# Mutations at an antibody interface with a halobacterial PRC-barrel protein

An acidic surface poses a chemical problem: its carboxylates are well hydrated, and a binder that covers them must compensate for the water it displaces. The site on this PRC-barrel domain-containing protein from Halobacteria was such a surface, with aspartates and glutamates scattered among a few nonpolar side chains. The binder was an antibody Fv, numbered here sequentially along each chain. All structures and binding changes were computed by structure prediction, and none was measured experimentally.

Target sequence: MTVTFTDDDEGKEVVDASGNTLGLVTEIDGETAYVDPDPSLTDTIKADIGWSDSDSDAYTVDASAVETKASEKLHLRGNL

Starting Fv: VH: EVQLVESGGGLVQPGGSLRLSCAASGFSIRSFHMTWVRQAPGKGLEWIGYIKARKEKAYYASWAKSRSTISRDTSKNTVYLQMGSLRAEDMAVYYCARGRGRHPAYMKAWGQGTTVTVSS VL: AIRMTQSPSSFSASTGDRVTITCQASESISKFLSWYQQKPGKAPKLLIYYTSYLQSGVPSRFSGSGSGTDFTLTISSLQPEDFATYYCAQYNFGNERSLVFGGGTKVEIK

Folding the sequences together gives this model.
Amino acid sequence: MTVTFTDDDEGKEVVDASGNTLGLVTEIDGETAYVDPDPSLTDTIKADIGWSDSDSDAYTVDASAVETKASEKLHLRGNL
Amino acid sequence: EVQLVESGGGLVQPGGSLRLSCAASGFSIRSFHMTWVRQAPGKGLEWIGYIKARKEKAYYASWAKSRSTISRDTSKNTVYLQMGSLRAEDMAVYYCARGRGRHPAYMKAWGQGTTVTVSS
Amino acid sequence: AIRMTQSPSSFSASTGDRVTITCQASESISKFLSWYQQKPGKAPKLLIYYTSYLQSGVPSRFSGSGSGTDFTLTISSLQPEDFATYYCAQYNFGNERSLVFGGGTKVEIK
Repeated sequence: MTVTFTDDDEGKEVVDASGNTLGLVTEIDGETAYVDPDPSLTDTIKADIGWSDSDSDAYTVDASAVETKASEKLHLRGNL
Repeated sequence: EVQLVESGGGLVQPGGSLRLSCAASGFSIRSFHMTWVRQAPGKGLEWIGYIKARKEKAYYASWAKSRSTISRDTSKNTVYLQMGSLRAEDMAVYYCARGRGRHPAYMKAWGQGTTVTVSS
Repeated sequence: AIRMTQSPSSFSASTGDRVTITCQASESISKFLSWYQQKPGKAPKLLIYYTSYLQSGVPSRFSGSGSGTDFTLTISSLQPEDFATYYCAQYNFGNERSLVFGGGTKVEIK
């Protein structure tokens, strides 16, 4: 089941299945959420989620990667 | 290197309008939220509004909404501010700014500003 | 709209002093709060984002903290180049997106 993104999802935190904050949604464009990475993320964590380079257009989450939407958070599926 | 250069300031008459440009280099204006902020002489910073990355949608301070338009021209890599019905309190330095990453608020890059003087 | 009340409005200090500047929000806000330094005739410079994270190139004597309604900027040992005006700013992602600056705190040489 794929969640639907709307502009109301801008400003939500993105969290992984372990509860780690990955970043903040700054823009929604269709089924893509653009994310400003949490400044505390290590390079290892970024690599694990496919955010391995400095290209700002590479910091995205597809709607298919989201397990649930909460009022203030997007909860990602495990093992993505 | 990221640079922002504002232009179009100068002397305007009360009731007139301003049209400011913010020319960007070192990044694509399409990919970032772009913000206008002003500062009257001896006063603090005052947010005017911003235009969303990749969109034509803009958001404005409540006092600016009825008389301001923020737009962009991606072919010229430039953001514009138009404001009408000018009054003395609109006399200020006008800055454009770009956020850190794709955040609309953490203004990392600023232009030098362009000065608008409103005559009496 | 959220109002940001910044205090003090001005402050006299000496090199080496510890300086604390506060911003109080009119209602509880998220950590989308930033701090800026501005010198006369210059554009503002981002110091701190997300309440407590230093922008690249900002000296470690600057720190930020807070949550809810109360936020602080601290300069642990004031240097000659730190005499400036400081602003907090809060961004609201809500239905009416807005950025609100505090009124500023001028740090002057004693």

Each mutant was made from, and compared with, the best design so far, called the incumbent.

## Light-chain Y49E and R97Y

With light-chain Y49E and R97Y, predicted binding was weaker. Framework Tyr49 had rested on target Pro39, while Arg97 in CDR-L3 had paired with target Glu10 and hydrogen-bonded to the Asp7 backbone. The mutant could not be placed reliably, but both mutations made the binder more negative, plausibly a liability against this surface.

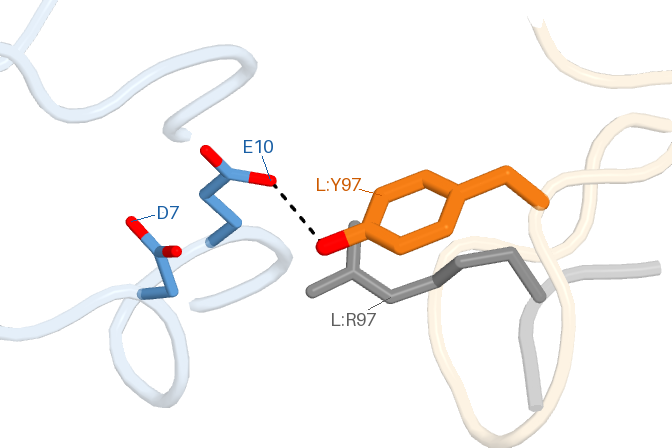
Light-chain R97Y near target Asp7 and Glu10, with the old side chain gray, the new one orange and target residues blue. Each close-up shows one of several predicted models, with close polar atoms joined by dashes; the description keeps to bonds found in a majority of the models.

## Light-chain R97L

Light-chain R97L alone also lowered predicted affinity. No dependable pose emerged, but leucine can supply neither arginine's salt bridge to target Glu10 nor its hydrogen bond to the Asp7 backbone. This suggested that the position needed a charged hydrogen-bond donor.

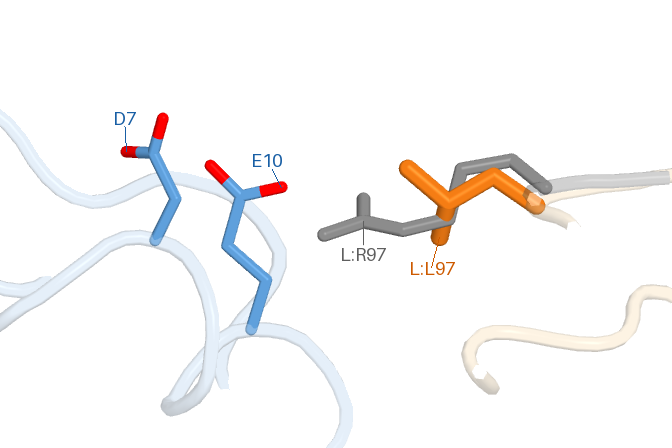
Light-chain R97L beside target Asp7 and Glu10.

## Heavy-chain H103D and light-chain F32Y

The mutant combining heavy-chain H103D and light-chain F32Y was expected to be a much weaker binder. His103 in CDR-H3 had touched target Thr26, and Phe32 in CDR-L1 had lain against target Leu24. An extra carboxylate near an acidic surface or a hydroxyl near leucine could have been responsible; the uncertain pose did not distinguish them.

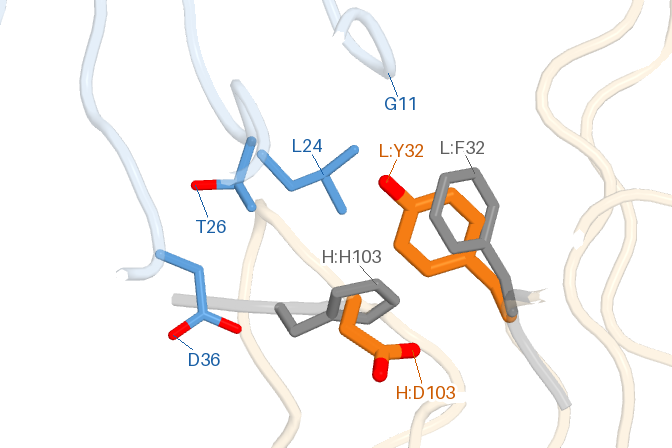
Light-chain F32Y and heavy-chain H103D, superposed on the incumbent's pose, with target Gly11, Leu24, Thr26 and Asp36.

## Light-chain F93I

Light-chain F93I made predicted binding far weaker. The CDR-L3 phenylalanine had covered target Glu10, Gly11 and Leu24, and the mutant had no well-defined pose. Because isoleucine is also hydrophobic, shape probably mattered: a flat ring can lie over the backbone exposed at a glycine more closely than a branched side chain can.

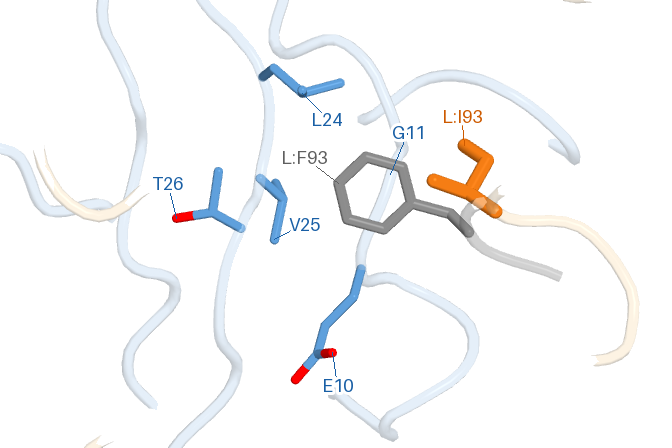
Light-chain F93I, superposed on the incumbent's pose, with target Glu10, Gly11, Leu24, Val25 and Thr26.

## Light-chain Y49I and F93G

Predicted affinity was much lower with light-chain Y49I and F93G. These removed the rings contacting target Pro39 and the Gly11–Leu24 patch, respectively, and the binding mode became uncertain. Losing Phe93 could have sufficed, so little could be inferred about Ile49.

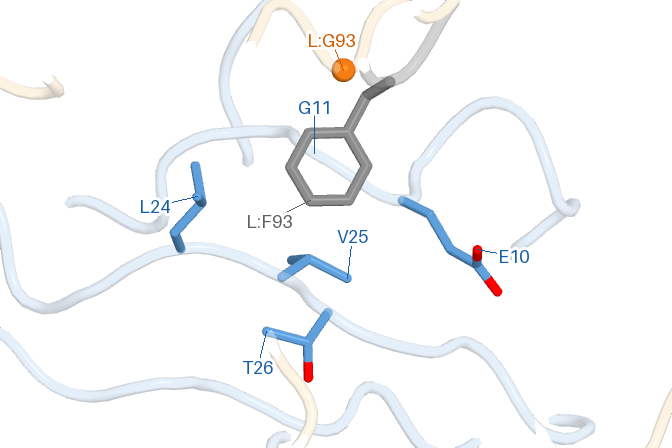
Light-chain F93G near target Glu10, Gly11, Leu24, Val25 and Thr26.

## Heavy-chain R100G and light-chain Y53M

Heavy-chain R100G with light-chain Y53M gave an expected weaker binder. Arg100 in CDR-H3 had formed a salt bridge with target Asp36, and Tyr53 in CDR-L2 had joined the tyrosines around target Pro39. With no trustworthy pose, the lost charge, added loop flexibility and missing ring all remained possible causes.

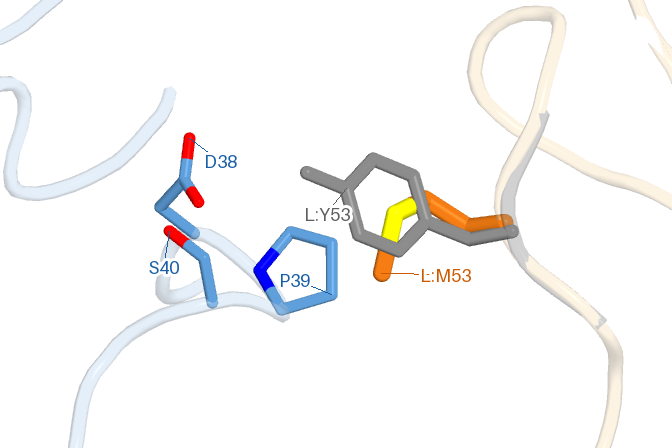
Light-chain Y53M, superposed on the incumbent's pose, with target Asp38, Pro39 and Ser40.

## Heavy-chain K52F and R102W

For heavy-chain K52F and R102W, predicted binding was far weaker. Lys52 in CDR-H2 had bridged target Asp7 and Glu10. Arg102 in CDR-H3 had paired with target Asp57, leaned on Tyr34 and hydrogen-bonded through its backbone to Thr26. The new contacts were unresolved, but neutral rings could not have replaced the salt bridges.

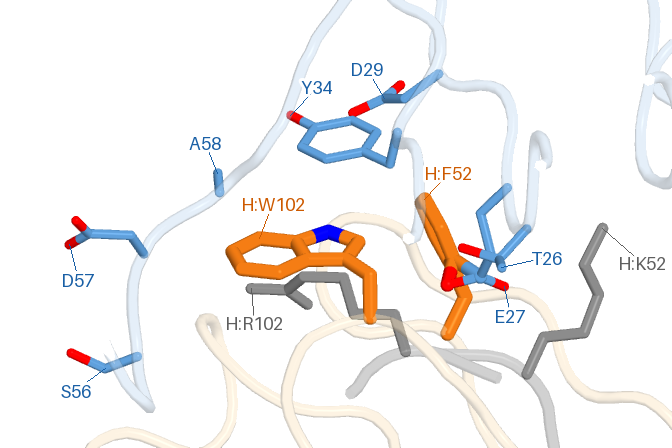
Heavy-chain K52F and R102W with target Thr26, Glu27, Asp29, Tyr34, Ser56, Asp57 and Ala58.

## Heavy-chain R102W and H103L

Pairing heavy-chain R102W with H103L likewise gave much lower predicted affinity. Arginine's link to target Asp57 and histidine's contact with Thr26 were altered together, and no convincing pose resulted. The recurrence of R102W cast suspicion on it, although it was never tested alone.

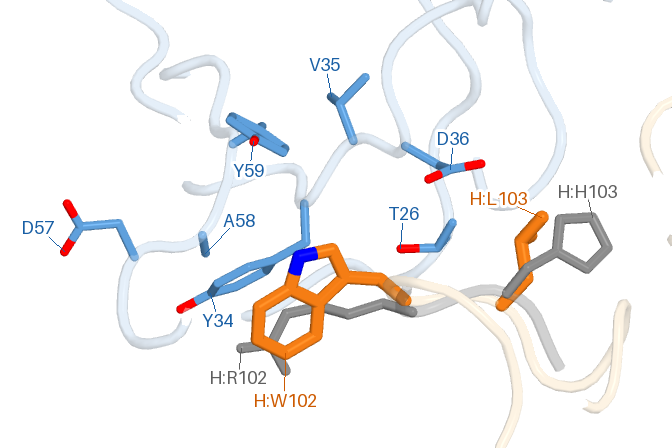
Heavy-chain R102W and H103L with target Thr26, Tyr34, Asp36 and Asp57 among the residues drawn.

## Light-chain F93E

The light-chain F93E mutant was expected to be a far weaker binder, and its placement was unreliable. Glutamate removed the ring covering target Gly11 and Leu24 and probably added repulsion from Glu10.

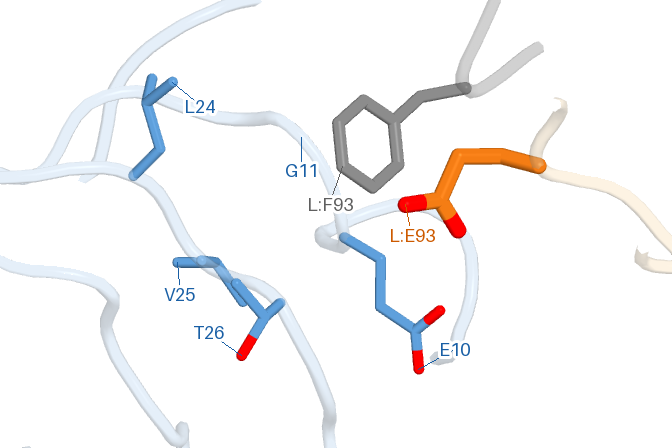
Light-chain F93E near target Glu10, Gly11, Leu24, Val25 and Thr26.

## Heavy-chain H33A and light-chain F32L

With heavy-chain H33A and light-chain F32L, predicted binding was stronger, and this mutant became the incumbent. His33 in CDR-H1 had only grazed target Thr26, and alanine made no persistent contact. Leu32 preserved the nonpolar contact with target Leu24. Meanwhile, heavy-chain Arg102 gained packing against target Glu27 and lost its backbone hydrogen bond to Thr26. Smaller side chains may have let the loops settle differently, but neither mutation could be credited individually.

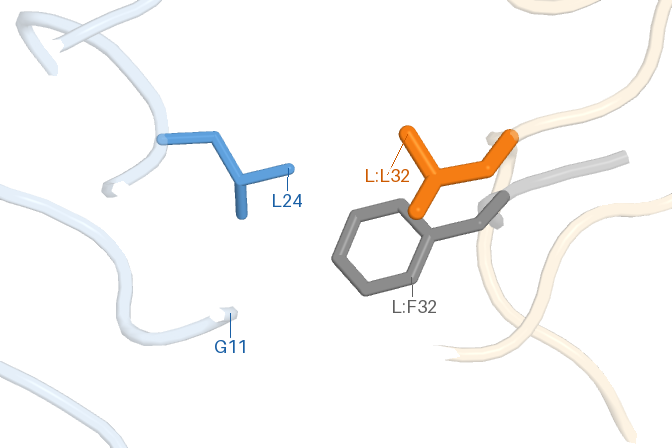
Light-chain F32L beside target Gly11 and Leu24.

## Light-chain F93T

Light-chain F93T sharply lowered predicted affinity. In the new incumbent, Phe93 had reached target Thr26 as well as Glu10, Gly11 and Leu24. Small, branched threonine presumably could not span this patch, and the mutant lacked a credible pose.

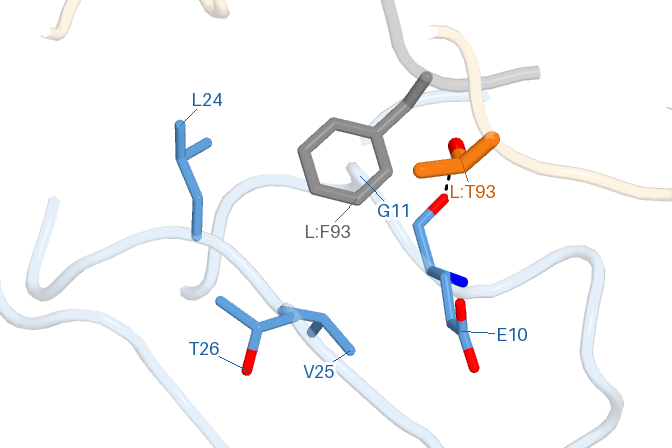
Light-chain F93T near target Glu10, Gly11, Leu24, Val25 and Thr26.

## Heavy-chain R54I

Heavy-chain R54I raised predicted affinity and was carried forward. This CDR-H2 arginine had paired with target Asp57 in the starting design, but no longer did so in the incumbent. Isoleucine kept its backbone hydrogen bond to target Glu27 and its packing against Glu27 and Asp29, and additionally reached Tyr34. A charge without a salt bridge was apparently worth less than this nonpolar contact.

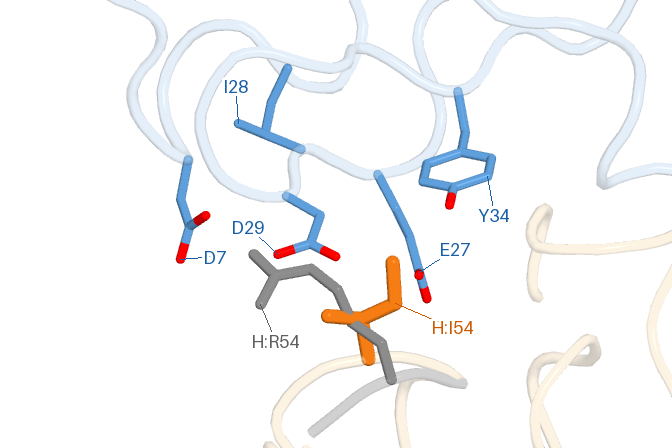
Heavy-chain R54I with target Asp7, Glu27, Ile28, Asp29 and Tyr34.

## Heavy-chain I54Q and G101L

Heavy-chain I54Q and G101L together made predicted binding weaker. Gln54 retained the contacts with target Glu27 and Asp29 but lost Tyr34, consistent with a preference for a nonpolar side chain. In CDR-H3, Leu101 reached target Ser56 where glycine had made no lasting contact, and His103 gained packing against target Asp36. These additions evidently did not compensate, and replacing glycine may have carried its own conformational cost.

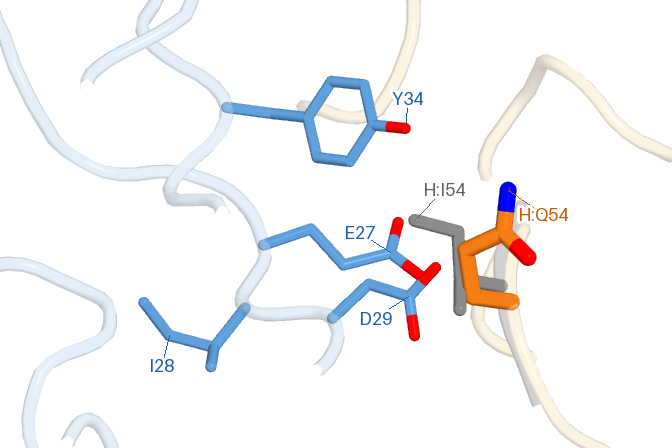
Heavy-chain I54Q with target Glu27, Ile28, Asp29 and Tyr34.

## Heavy-chain A53R and Y106K

Heavy-chain A53R with Y106K yielded an expected much weaker binder. Arg53 in CDR-H2 packed and formed a salt bridge with target Glu27, while Lys106 in CDR-H3 paired with target Asp36, which tyrosine had merely brushed. However, the backbone hydrogen bond from Ala53 to Glu27 disappeared, as did the hydrogen bond from heavy-chain Ser31 to target Asp57. The contacts did not fully explain so large a decline, but new salt bridges clearly did not guarantee a predicted gain.

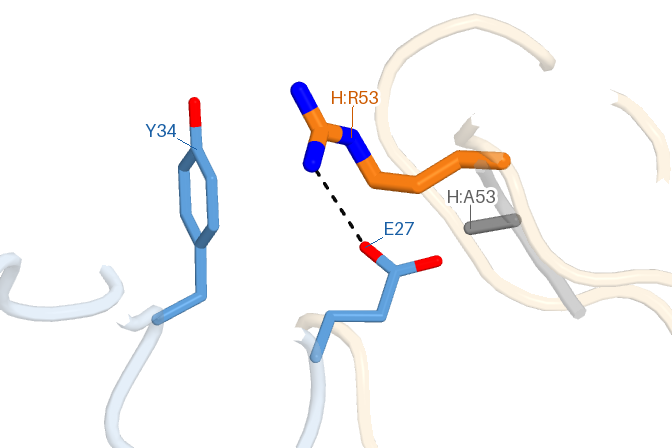
Heavy-chain A53R beside target Glu27 and Tyr34.

## Heavy-chain I54F and light-chain F93D

Predicted affinity fell steeply with heavy-chain I54F and light-chain F93D, and the pose was indeterminate. Ile54 had fitted against target Glu27, Asp29 and Tyr34. Asp93 replaced the ring near target Glu10 with a carboxylate, as F93E had, so the result could not establish whether Phe54 was tolerated.

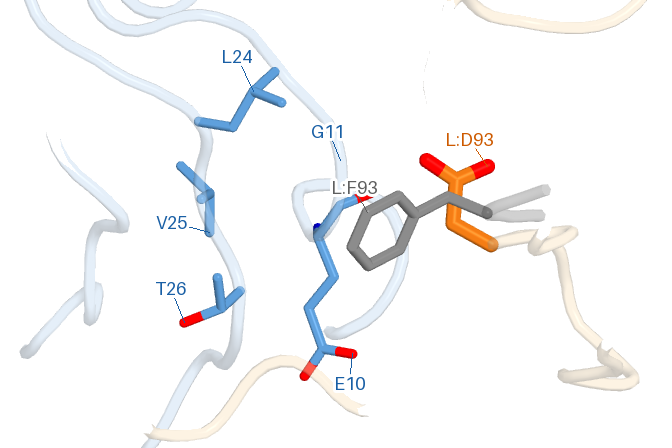
Light-chain F93D near target Glu10, Gly11, Leu24, Val25 and Thr26.

## Heavy-chain K55R and light-chain F93Y

Heavy-chain K55R and light-chain F93Y made predicted binding stronger, and both were retained. In CDR-H2, Arg55 kept lysine's salt bridge with target Asp7 and restored a hydrogen bond to the Ile28 backbone seen in the starting design, perhaps because guanidinium offers more donors. Tyr93 still covered target Glu10, Gly11 and Leu24, although it no longer touched Thr26. The ring was thus preserved, but the separate contributions of the mutations remained unknown.

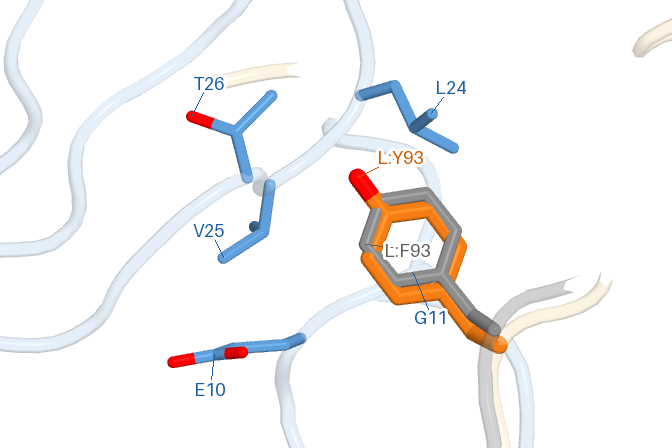
Light-chain F93Y near target Glu10, Gly11, Leu24, Val25 and Thr26.

## The resulting design and the target's preferences

The best design overall carried heavy-chain H33A, R54I and K55R with light-chain F32L and F93Y. Its predicted binding was far stronger than that of the starting Fv, and its interface was modelled with moderate confidence.

Final Fv: VH: EVQLVESGGGLVQPGGSLRLSCAASGFSIRSFAMTWVRQAPGKGLEWIGYIKAIREKAYYASWAKSRSTISRDTSKNTVYLQMGSLRAEDMAVYYCARGRGRHPAYMKAWGQGTTVTVSS VL: AIRMTQSPSSFSASTGDRVTITCQASESISKLLSWYQQKPGKAPKLLIYYTSYLQSGVPSRFSGSGSGTDFTLTISSLQPEDFATYYCAQYNYGNERSLVFGGGTKVEIK

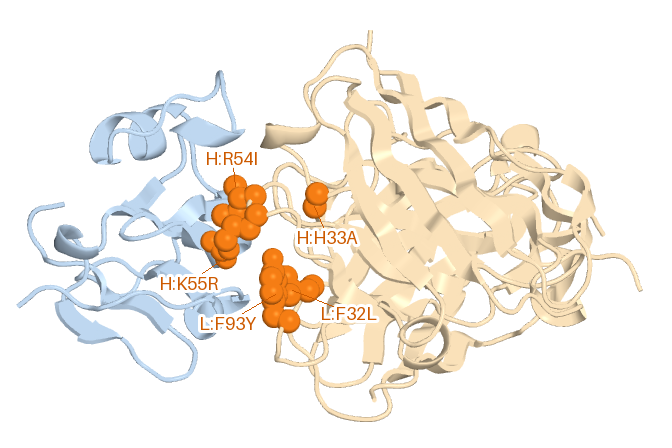
The final complex, with the target pale blue, the binder pale orange and side chains differing from the start shown as orange spheres.

The predictions favored an aromatic ring at light-chain position 93, over target Gly11 and Leu24, and arginine at light-chain position 97, opposite Glu10. They also favored isoleucine at heavy-chain position 54, against target Glu27 and Asp29, although its Tyr34 contact did not persist in the final model.

Other preferences rested on combined mutations and were less certain. These included heavy-chain cations at position 52 for target Asp7 and Glu10, 55 for Asp7, 100 for Asp36, and 102 for Glu27 and Asp57. Heavy-chain His103 remained against target Thr26, light-chain Leu32 against Leu24, and light-chain Tyr49, Tyr50 and Tyr53 around Pro39.

The predictions argued against new carboxylates at the interface, nonaromatic residues at light-chain position 93, removal of established salt bridges, and added cations that came at the expense of existing hydrogen bonds.